Fitting a helical minibinder to a DUF5659 domain

The site on this DUF5659 domain-containing protein from Pseudomonadota posed a mixed chemical problem. Hydrophobic side chains lay beside exposed loop backbone and scattered charges, so a binder had to cover greasy surface without burying polar groups that had no partner. The structures and outcomes described here all came from computer modelling, and none was measured in a lab.

Target sequence: MKQNICTSDIVLAATLKVQGFQLDRIEKQGNRGIFHFPDVPRSTIQDFDLGKCLVEPAEFNNAIKALTTATRRII

Starting binder: MSDDDIKEALKQLARIAEFLAKNAKFADEDPDSVKEFFRDSASDIAELFFPGEPDSEDFIKINEIAGDKFDKFLKENRRRLRRRRRR

Folding the sequences together gives this model.
Amino acid sequence: MKQNICTSDIVLAATLKVQGFQLDRIEKQGNRGIFHFPDVPRSTIQDFDLGKCLVEPAEFNNAIKALTTATRRII
Amino acid sequence: MSDDDIKEALKQLARIAEFLAKNAKFADEDPDSVKEFFRDSASDIAELFFPGEPDSEDFIKINEIAGDKFDKFLKENRRRLRRRRRR
């Protein structure tokens, strides 16, 4: 099962980015981003909620940097 | 700026710190490397909420608190891993 994910949780967004899911768009709400990822398996979200998603710290850091940079550029 | 922006930034940093302490590969073998990546992420979050204000009290406060939170979570995670390995 797949679903479109809309989240302001930058940890989830960075994890999805590290796992190779495509960021569709970002909306800005005040100073935080709302990140949209299409076609995310529900099992991926369940694994994230259960703390099962391991990350390379350098890749996660790069994902955070990309997400914050893109969010800052929105009007 | 506002107390709400500071609280939100600190909340996101606490989530990042806890996540890296629990889910970053090699966190128990090379914790100093993981801390450096967290510190860089903390600066990215602070810049998002307080752009262009590196001397602000809020920016400095966030970076200090974030470092303390990361050290706390890393220490807690390492204690849990060591308990699992003890006989």
């Amino acid at each position: 099962m797949k679903q479109n994910i809309c989240t302001s949780d930058i940890v989830l967004a960075a994890t999805l980015k590290v796992q190779g899911f495509q960021l569709d768009r970002i909306e800005k709400q005040g100073n935080r981003g709302i990140f949209h990822f299409p076609d995310v398996p529900r099992s991926t979200i369940q694994d994230f909620d259960l703390g099962k998603c391991l990350v390379e710290p350098a890749e996660f850091n790069n994902a955070i940097k990309a997400l914050t940079t893109a969010t800052r550029r929105i009007i | 700026m506002s107390d709400d922006d500071i609280k939100e930034a600190l909340k996101q940093l606490a989530r990042i710190a806890e996540f890296l302490a629990k889910n970053a590969k090699f966190a128990d073998e090379d914790p100093d490397s993981v801390k450096e990546f967290f510190r860089d992420s903390a600066s990215d979050i602070a810049e998002l909420f307080f752009p262009g204000e590196p001397d602000s009290e809020d920016f400095i406060k966030i970076n200090e608190i974030a470092g303390d939170k990361f050290d706390k979570f890393l220490k807690e995670n390492r204690r849990r891993l060591r308990r699992r390995r003890r006989r």

The starting binder, which was the first baseline, met the target with two helices and the loop between them. On its first helix, Phe19 and Leu20 lay against the target's Phe60. Binder Asn23 and Lys25 followed the target loop from Gly51 to Glu56, and the binder's second helix ran along the target helix spanning Pro57 to Arg72.

In this model, S41T with D44Q appeared to leave the binder worse at binding the target. Binder Thr41 kept the serine's contacts with target Asn61 and Ile64. Binder Gln44 hydrogen-bonded to target Thr68 but, being neutral, gave up the aspartate's salt bridge to target Lys65, which may have been the greater cost.

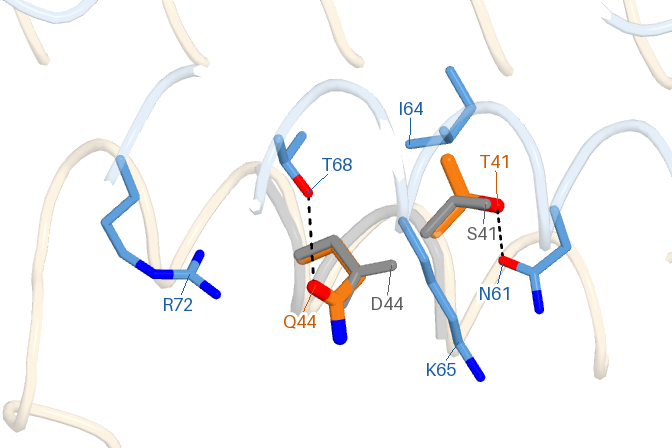
D44Q and S41T near target Asn61, Ile64, Lys65, Thr68 and Arg72, with old side chains gray, new ones orange and target residues blue. These views use one predicted model apiece and draw its polar contacts as dashes; the text goes by what most predictions agree on, which may be fewer bonds.

The model suggested that K25M with F49N left affinity far lower than before. Binder Lys25 had lain along target Leu54, Val55 and Glu56, pairing its backbone with Val55 and its charge with Glu56, whereas methionine made no lasting contact. Binder Asn49 only grazed target Asn31, which the phenylalanine had covered. Both ends of the interface suffered, and the baseline stayed.

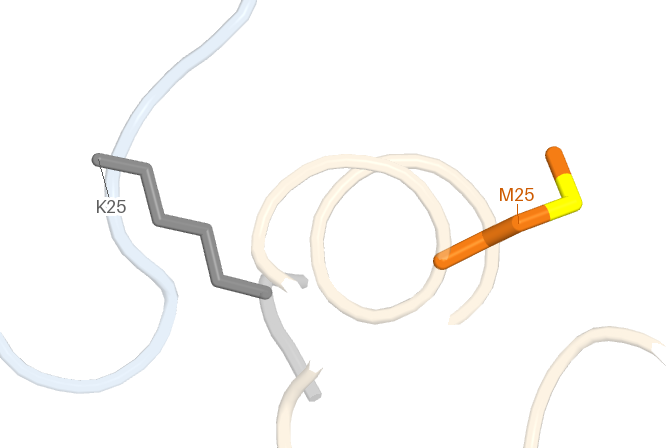
K25M, with the old binder laid onto the new pose and no target residue near enough to draw.

The affinity of the K25I and F37H design was estimated to be lower than the baseline's. Binder His37 still touched target Pro57, Ala58 and Asn61, as the phenylalanine had. Binder Ile25 lost the lysine's hold on the target loop, hinting that a hydrophobic side chain could not replace a long, charged one there.

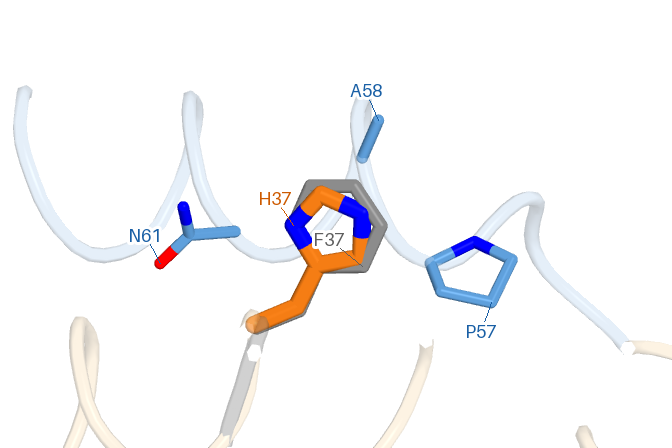
F37H beside target Pro57, Ala58 and Asn61.

For R15D with F37I, the prediction was essentially no change in affinity. Binder Arg15 had formed a salt bridge with target Asp9 and leaned on target Val11, while Asp15 put like charges close together. Binder Ile37 kept target Pro57 and Asn61 but missed Ala58. New contacts from binder Gln12 to target Ile10 and binder Ile16 to target Ile64 may have compensated. A tie did not displace the baseline.

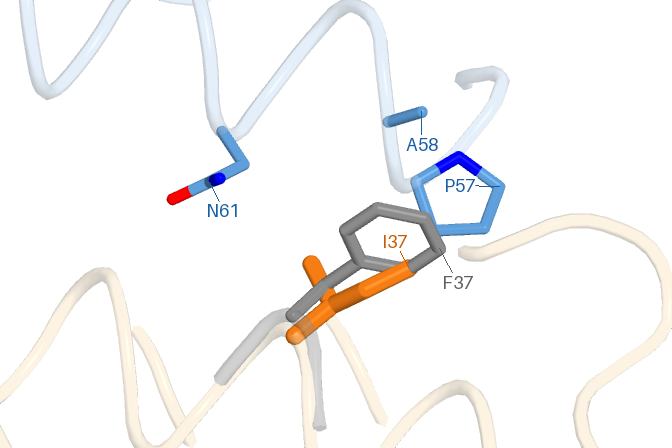
F37I beside target Pro57, Ala58 and Asn61.

S41N with F49T appeared to make the modelled binding much worse. Binder Asn41 still hydrogen-bonded to target Asn61 but lost the serine's backbone bond to it and the contact with target Ile64. Binder Thr49 kept a backbone bond to target Asn31 without the ring's cover. Position 41 may have been too cramped for an amide, or threonine too small for position 49.

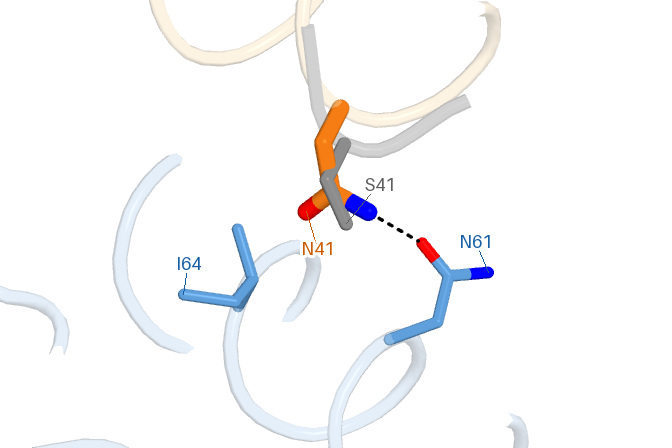
S41N beside target Asn61 and Ile64.

The model suggested that R15L with E47L lowered affinity. Binder Leu15 hardly reached target Asp9 or Val11, and binder position 47 only brushed target Arg72 with either side chain. The lost salt bridge to Asp9 was an incomplete explanation, since the design with Asp15 had also lacked it and held level. Exposing greasy leucines with little to cover may have contributed.

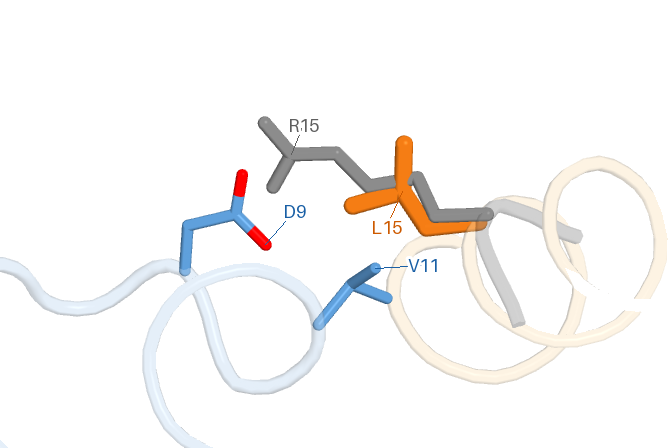
R15L beside target Asp9 and Val11.

Affinity with L20E and L48S was estimated to be far below the baseline's. Binder Glu20 still met target Phe60, but now set a carboxylate against a hydrophobic ring. Binder Leu48 had spanned target Thr68, Thr71 and Arg72, and the short serine reached only Thr68. Either a partly buried charge or the loss of coverage could have explained the drop.

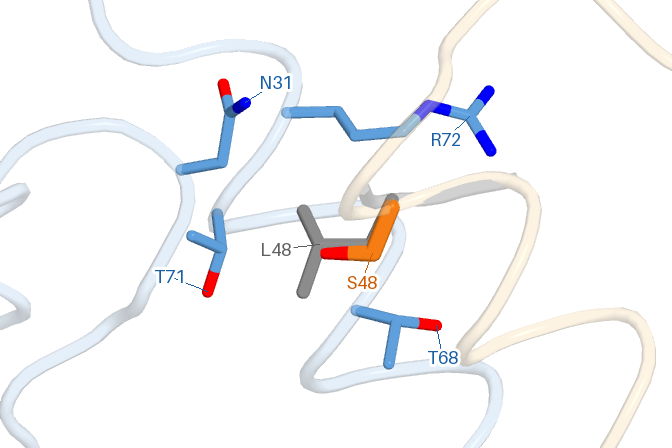
L48S among target Asn31, Thr68, Thr71 and Arg72.

N23Y with D40T brought a large predicted loss of affinity. Binder Asn23 had hydrogen-bonded to the backbone of target Gly51 and Cys53. Tyrosine rested against target Gly51 and Leu54 without making those bonds, probably a poor trade beside exposed peptide groups. Binder Thr40 stayed next to target Asn61 but lost the aspartate's hydrogen bond to it and the salt bridge to target Lys65.

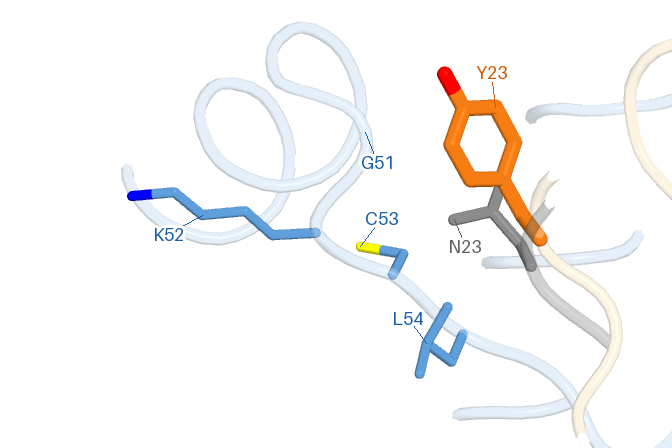
N23Y beside target Gly51, Lys52, Cys53 and Leu54.

In this model, N23W with L48F appeared to leave the binder far worse at binding. The complex could not be placed reliably, so no new contacts could be read. Large rings had replaced both the binder's small amide at the target loop and its leucine beside target Thr68, Thr71 and Arg72, making crowding a plausible cause.

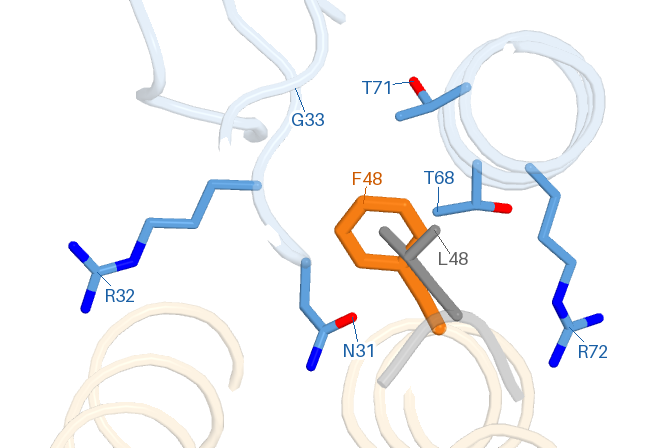
L48F with target Asn31, Arg32, Gly33, Thr68, Thr71 and Arg72.

The model suggested that L48Q with F49Y left affinity higher than before. Binder Gln48 kept the leucine's contacts with target Thr68, Thr71 and Arg72, and added a hydrogen bond to the backbone of target Asn31. Binder Tyr49 kept its hold on Asn31 and extended to target Arg32. Binder Asp5 also bonded to target Asn31, and binder Gln12 engaged target Ser8 and Ile10. Similar bulk with polar tips seemed to suit this polar edge, and the design became the baseline.

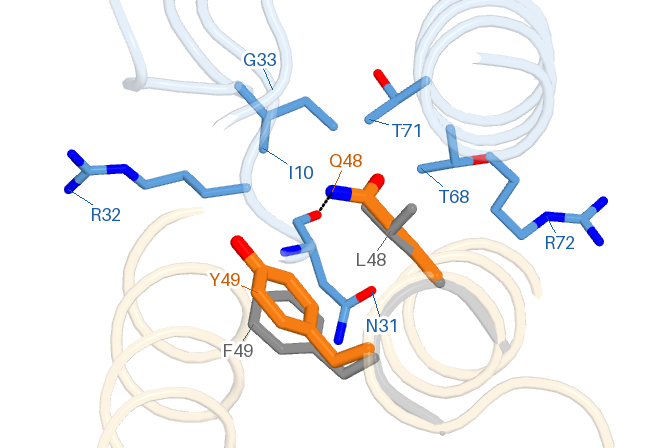
L48Q and F49Y among target Ile10, Asn31, Arg32, Gly33, Thr68, Thr71 and Arg72.

The R15V and N23E design was estimated to have far lower affinity than the new baseline. No trustworthy binding arrangement emerged. Valine could not reproduce binder Arg15's salt bridge to target Asp9, and glutamate put a longer, charged side chain where binder Asn23 had fitted against the target's backbone. Their separate effects remained unknown.

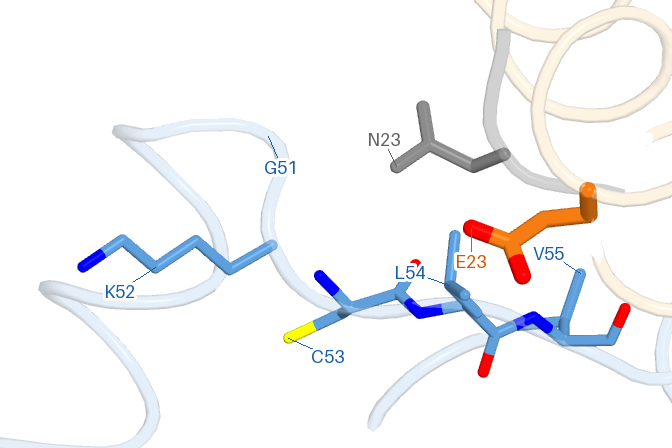
N23E, laid onto the earlier design's pose, beside target Gly51, Lys52, Cys53, Leu54 and Val55.

For E8D with Q48M, predicted affinity was about unchanged, so the baseline stayed. Binder Asp8 formed a salt bridge with target Arg32, which the glutamate had only skimmed. Binder Met48 covered target Thr68, Thr71 and Arg72 but lost the glutamine's bond to target Asn31. The gain may have offset the loss, or a long, flexible side chain may have been enough at position 48.

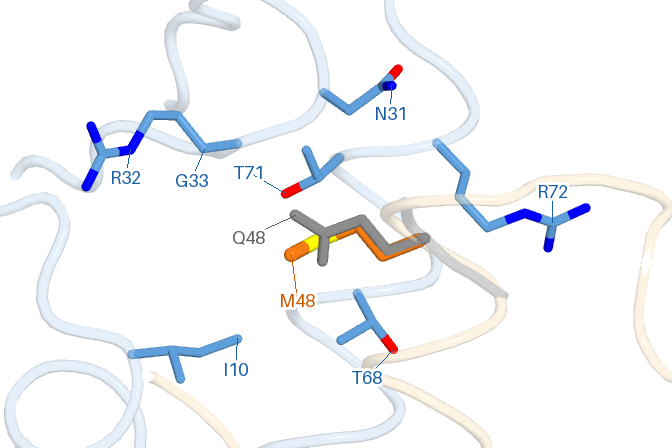
Q48M among target Ile10, Asn31, Arg32, Gly33, Thr68, Thr71 and Arg72.

L20A with Q48L appeared to leave the modelled binding far weaker. Binder Ala20 no longer reached target Phe60, although binder Ile16 now touched that ring. Binder Leu48 kept target Thr71 and Arg72 but lost Thr68 and the bond to Asn31. Restoring leucine undid part of the earlier improved pair, so the drop could not be assigned to the missing bulk at position 20 alone.

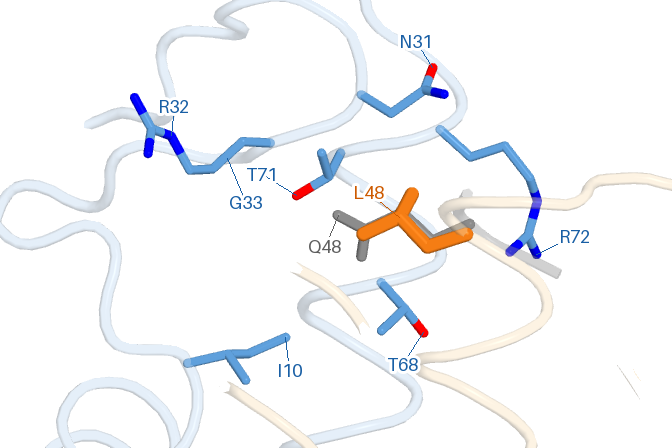
Q48L among target Ile10, Asn31, Arg32, Gly33, Thr68, Thr71 and Arg72.

The model suggested that F19R with D44N left affinity much lower. Binder Phe19 had nestled among target Val11, Phe48, Val55 and Phe60. Arginine kept Val11 and Phe48 and bonded to the backbone of target Cys53, but abandoned Val55 and Phe60 and brought charge into a greasy hollow. Binder Asn44, like the earlier glutamine, lost the salt bridge to target Lys65. Both losses plausibly mattered.

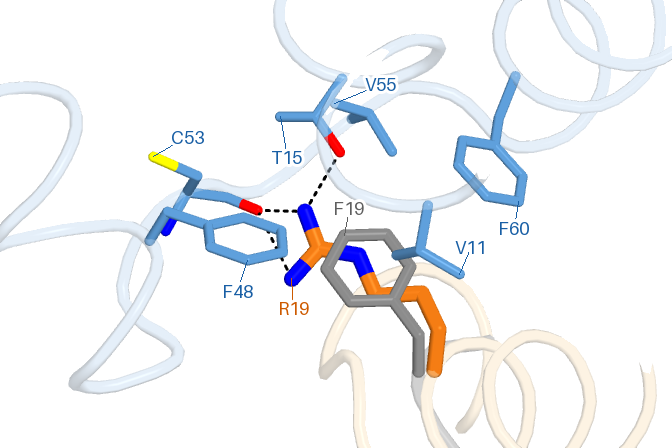
F19R among target Val11, Thr15, Phe48, Cys53, Val55 and Phe60.

With A14V and N63L, affinity was estimated to be higher than the baseline's, and both changes were carried forward. Neither binder position held a contact with the target before or after, and a few contacts elsewhere slipped away, so the interface did not explain the result. The more hydrophobic side chains may have steadied the binder's own first and third helices.

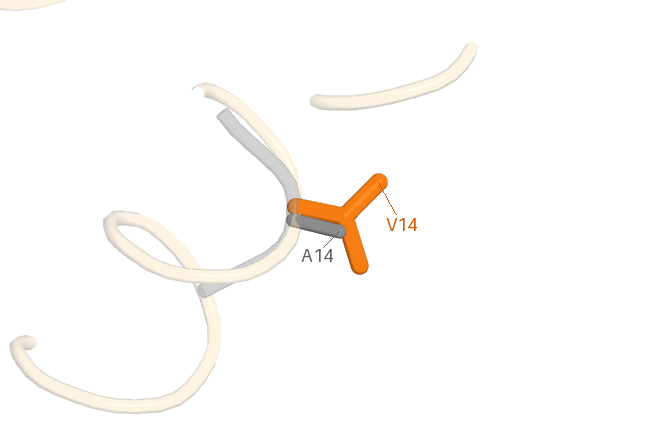
A14V, with no target residue near enough to draw.

F37Y with D40T gave no appreciable change in predicted affinity and was not kept. Binder Tyr37 matched the phenylalanine's contacts with target Pro57, Ala58 and Asn61. Binder Thr40 again lost the aspartate's polar links to target Asn61 and Lys65. Its being tolerated here suggested that N23Y had driven the earlier large loss, although the backgrounds differed.

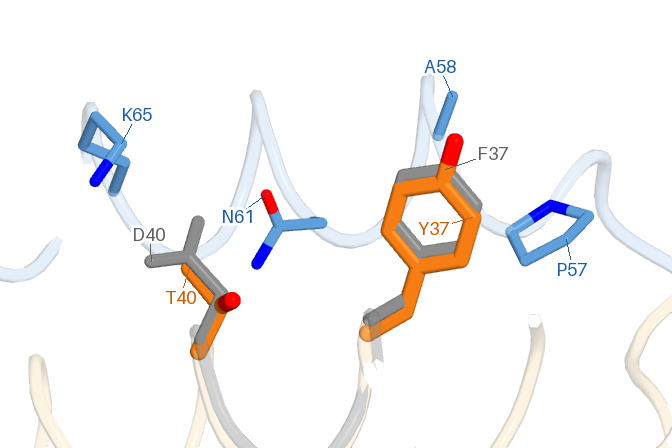
F37Y and D40T beside target Pro57, Ala58, Asn61 and Lys65.

In this model, N23H with K25A appeared to leave the binder worse at binding. Binder His23 bonded to the backbone of target Val55 and touched target Pro57, giving up the asparagine's bonds to Gly51 and Cys53. Binder Ala25 lost all of the lysine's contacts, including the salt bridge to target Glu56. The grip on the target loop seemed to have loosened again.

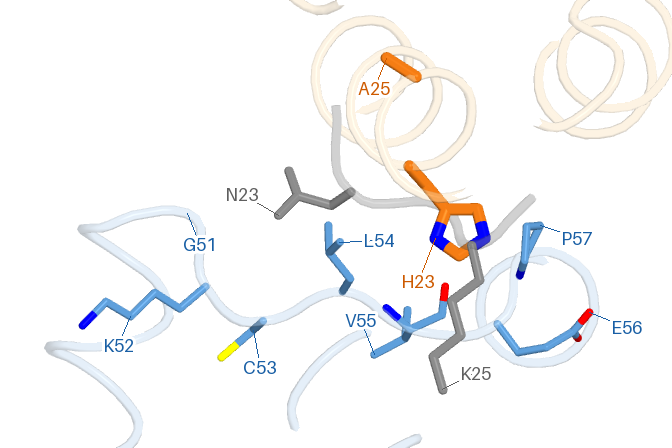
N23H and K25A along the target from Gly51 to Pro57.

The model suggested that N23D with A24G left affinity about where it was. Binder Asp23 only brushed target Cys53, Leu54 and Val55, and binder Gly24 lost the alanine's contact with target Pro57. Binder Lys25 and Phe26 took up Pro57 instead, and binder Glu8 formed a salt bridge with target Arg32. The asparagine's hydrogen bonds thus looked dispensable here, perhaps because small residues let the loop resettle. The baseline stayed.

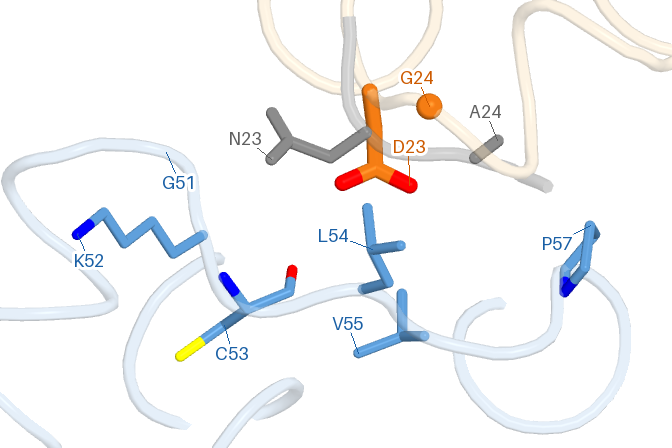
N23D and A24G beside target Gly51, Lys52, Cys53, Leu54, Val55 and Pro57.

The F26H and Y49R design was estimated to be close to the baseline in affinity and was not adopted. Binder His26 hydrogen-bonded to target Glu56, which the phenylalanine had hardly met. Binder Arg49 covered target Asn31 and Arg32 as the tyrosine had and added a backbone bond to Asn31, while a few first-helix contacts faded. Reach may have mattered more than aromaticity at position 49.

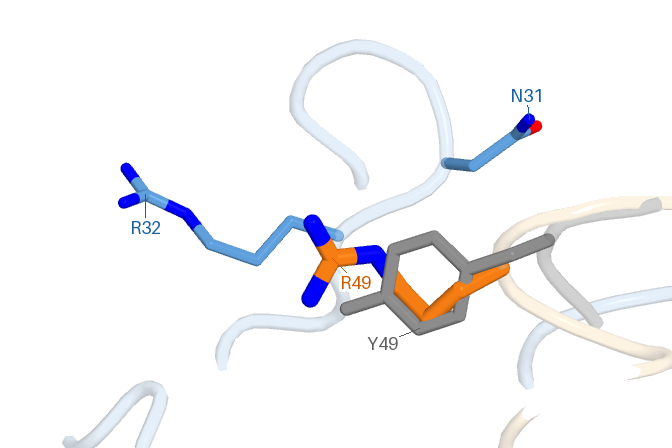
Y49R beside target Asn31 and Arg32.

The best design overall carried A14V, L48Q, F49Y and N63L. It was predicted to bind better than the start, with a confidently modelled interface.

Final binder: MSDDDIKEALKQLVRIAEFLAKNAKFADEDPDSVKEFFRDSASDIAEQYFPGEPDSEDFIKILEIAGDKFDKFLKENRRRLRRRRRR

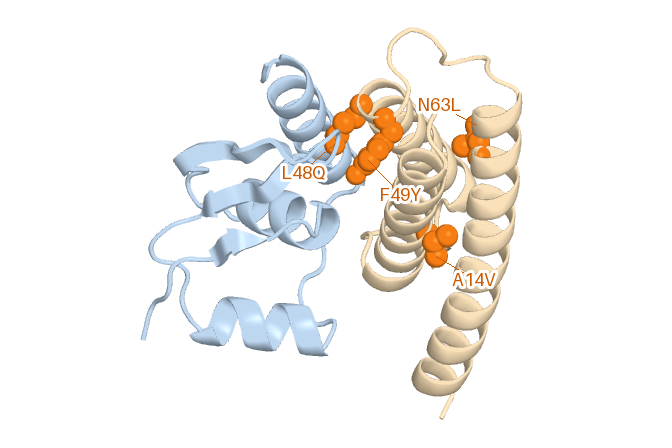
The final complex, with the target pale blue, the binder pale orange and side chains that differ from the start as orange spheres.

Because the changes came in pairs, the lessons for single positions remained inferences. The predictions favored bulky hydrophobic residues at binder positions 19 and 20, against the target patch around Phe60. Beside the target loop they favored a compact side chain at binder position 23, asparagine or possibly aspartate, and lysine at 25 to meet target Glu56. Along the binder's second helix they favored the small Ser41 near target Asn61 and Ile64, and the acidic Asp44 opposite target Lys65. At the edge formed by target Asn31, Arg32, Thr68, Thr71 and Arg72, they favored long side chains: glutamine or methionine at binder position 48, and tyrosine or arginine at 49.

Binder positions 37 and 40 looked more forgiving, and hydrophobic residues at 14 and 63 were favored together despite lying outside the interface. The predictions argued against charge at binder positions 19 or 20, shrinking 20, 48 or 49, enlarging 23, neutralizing 25 or 44, and putting an aliphatic residue in place of the binder's Arg15.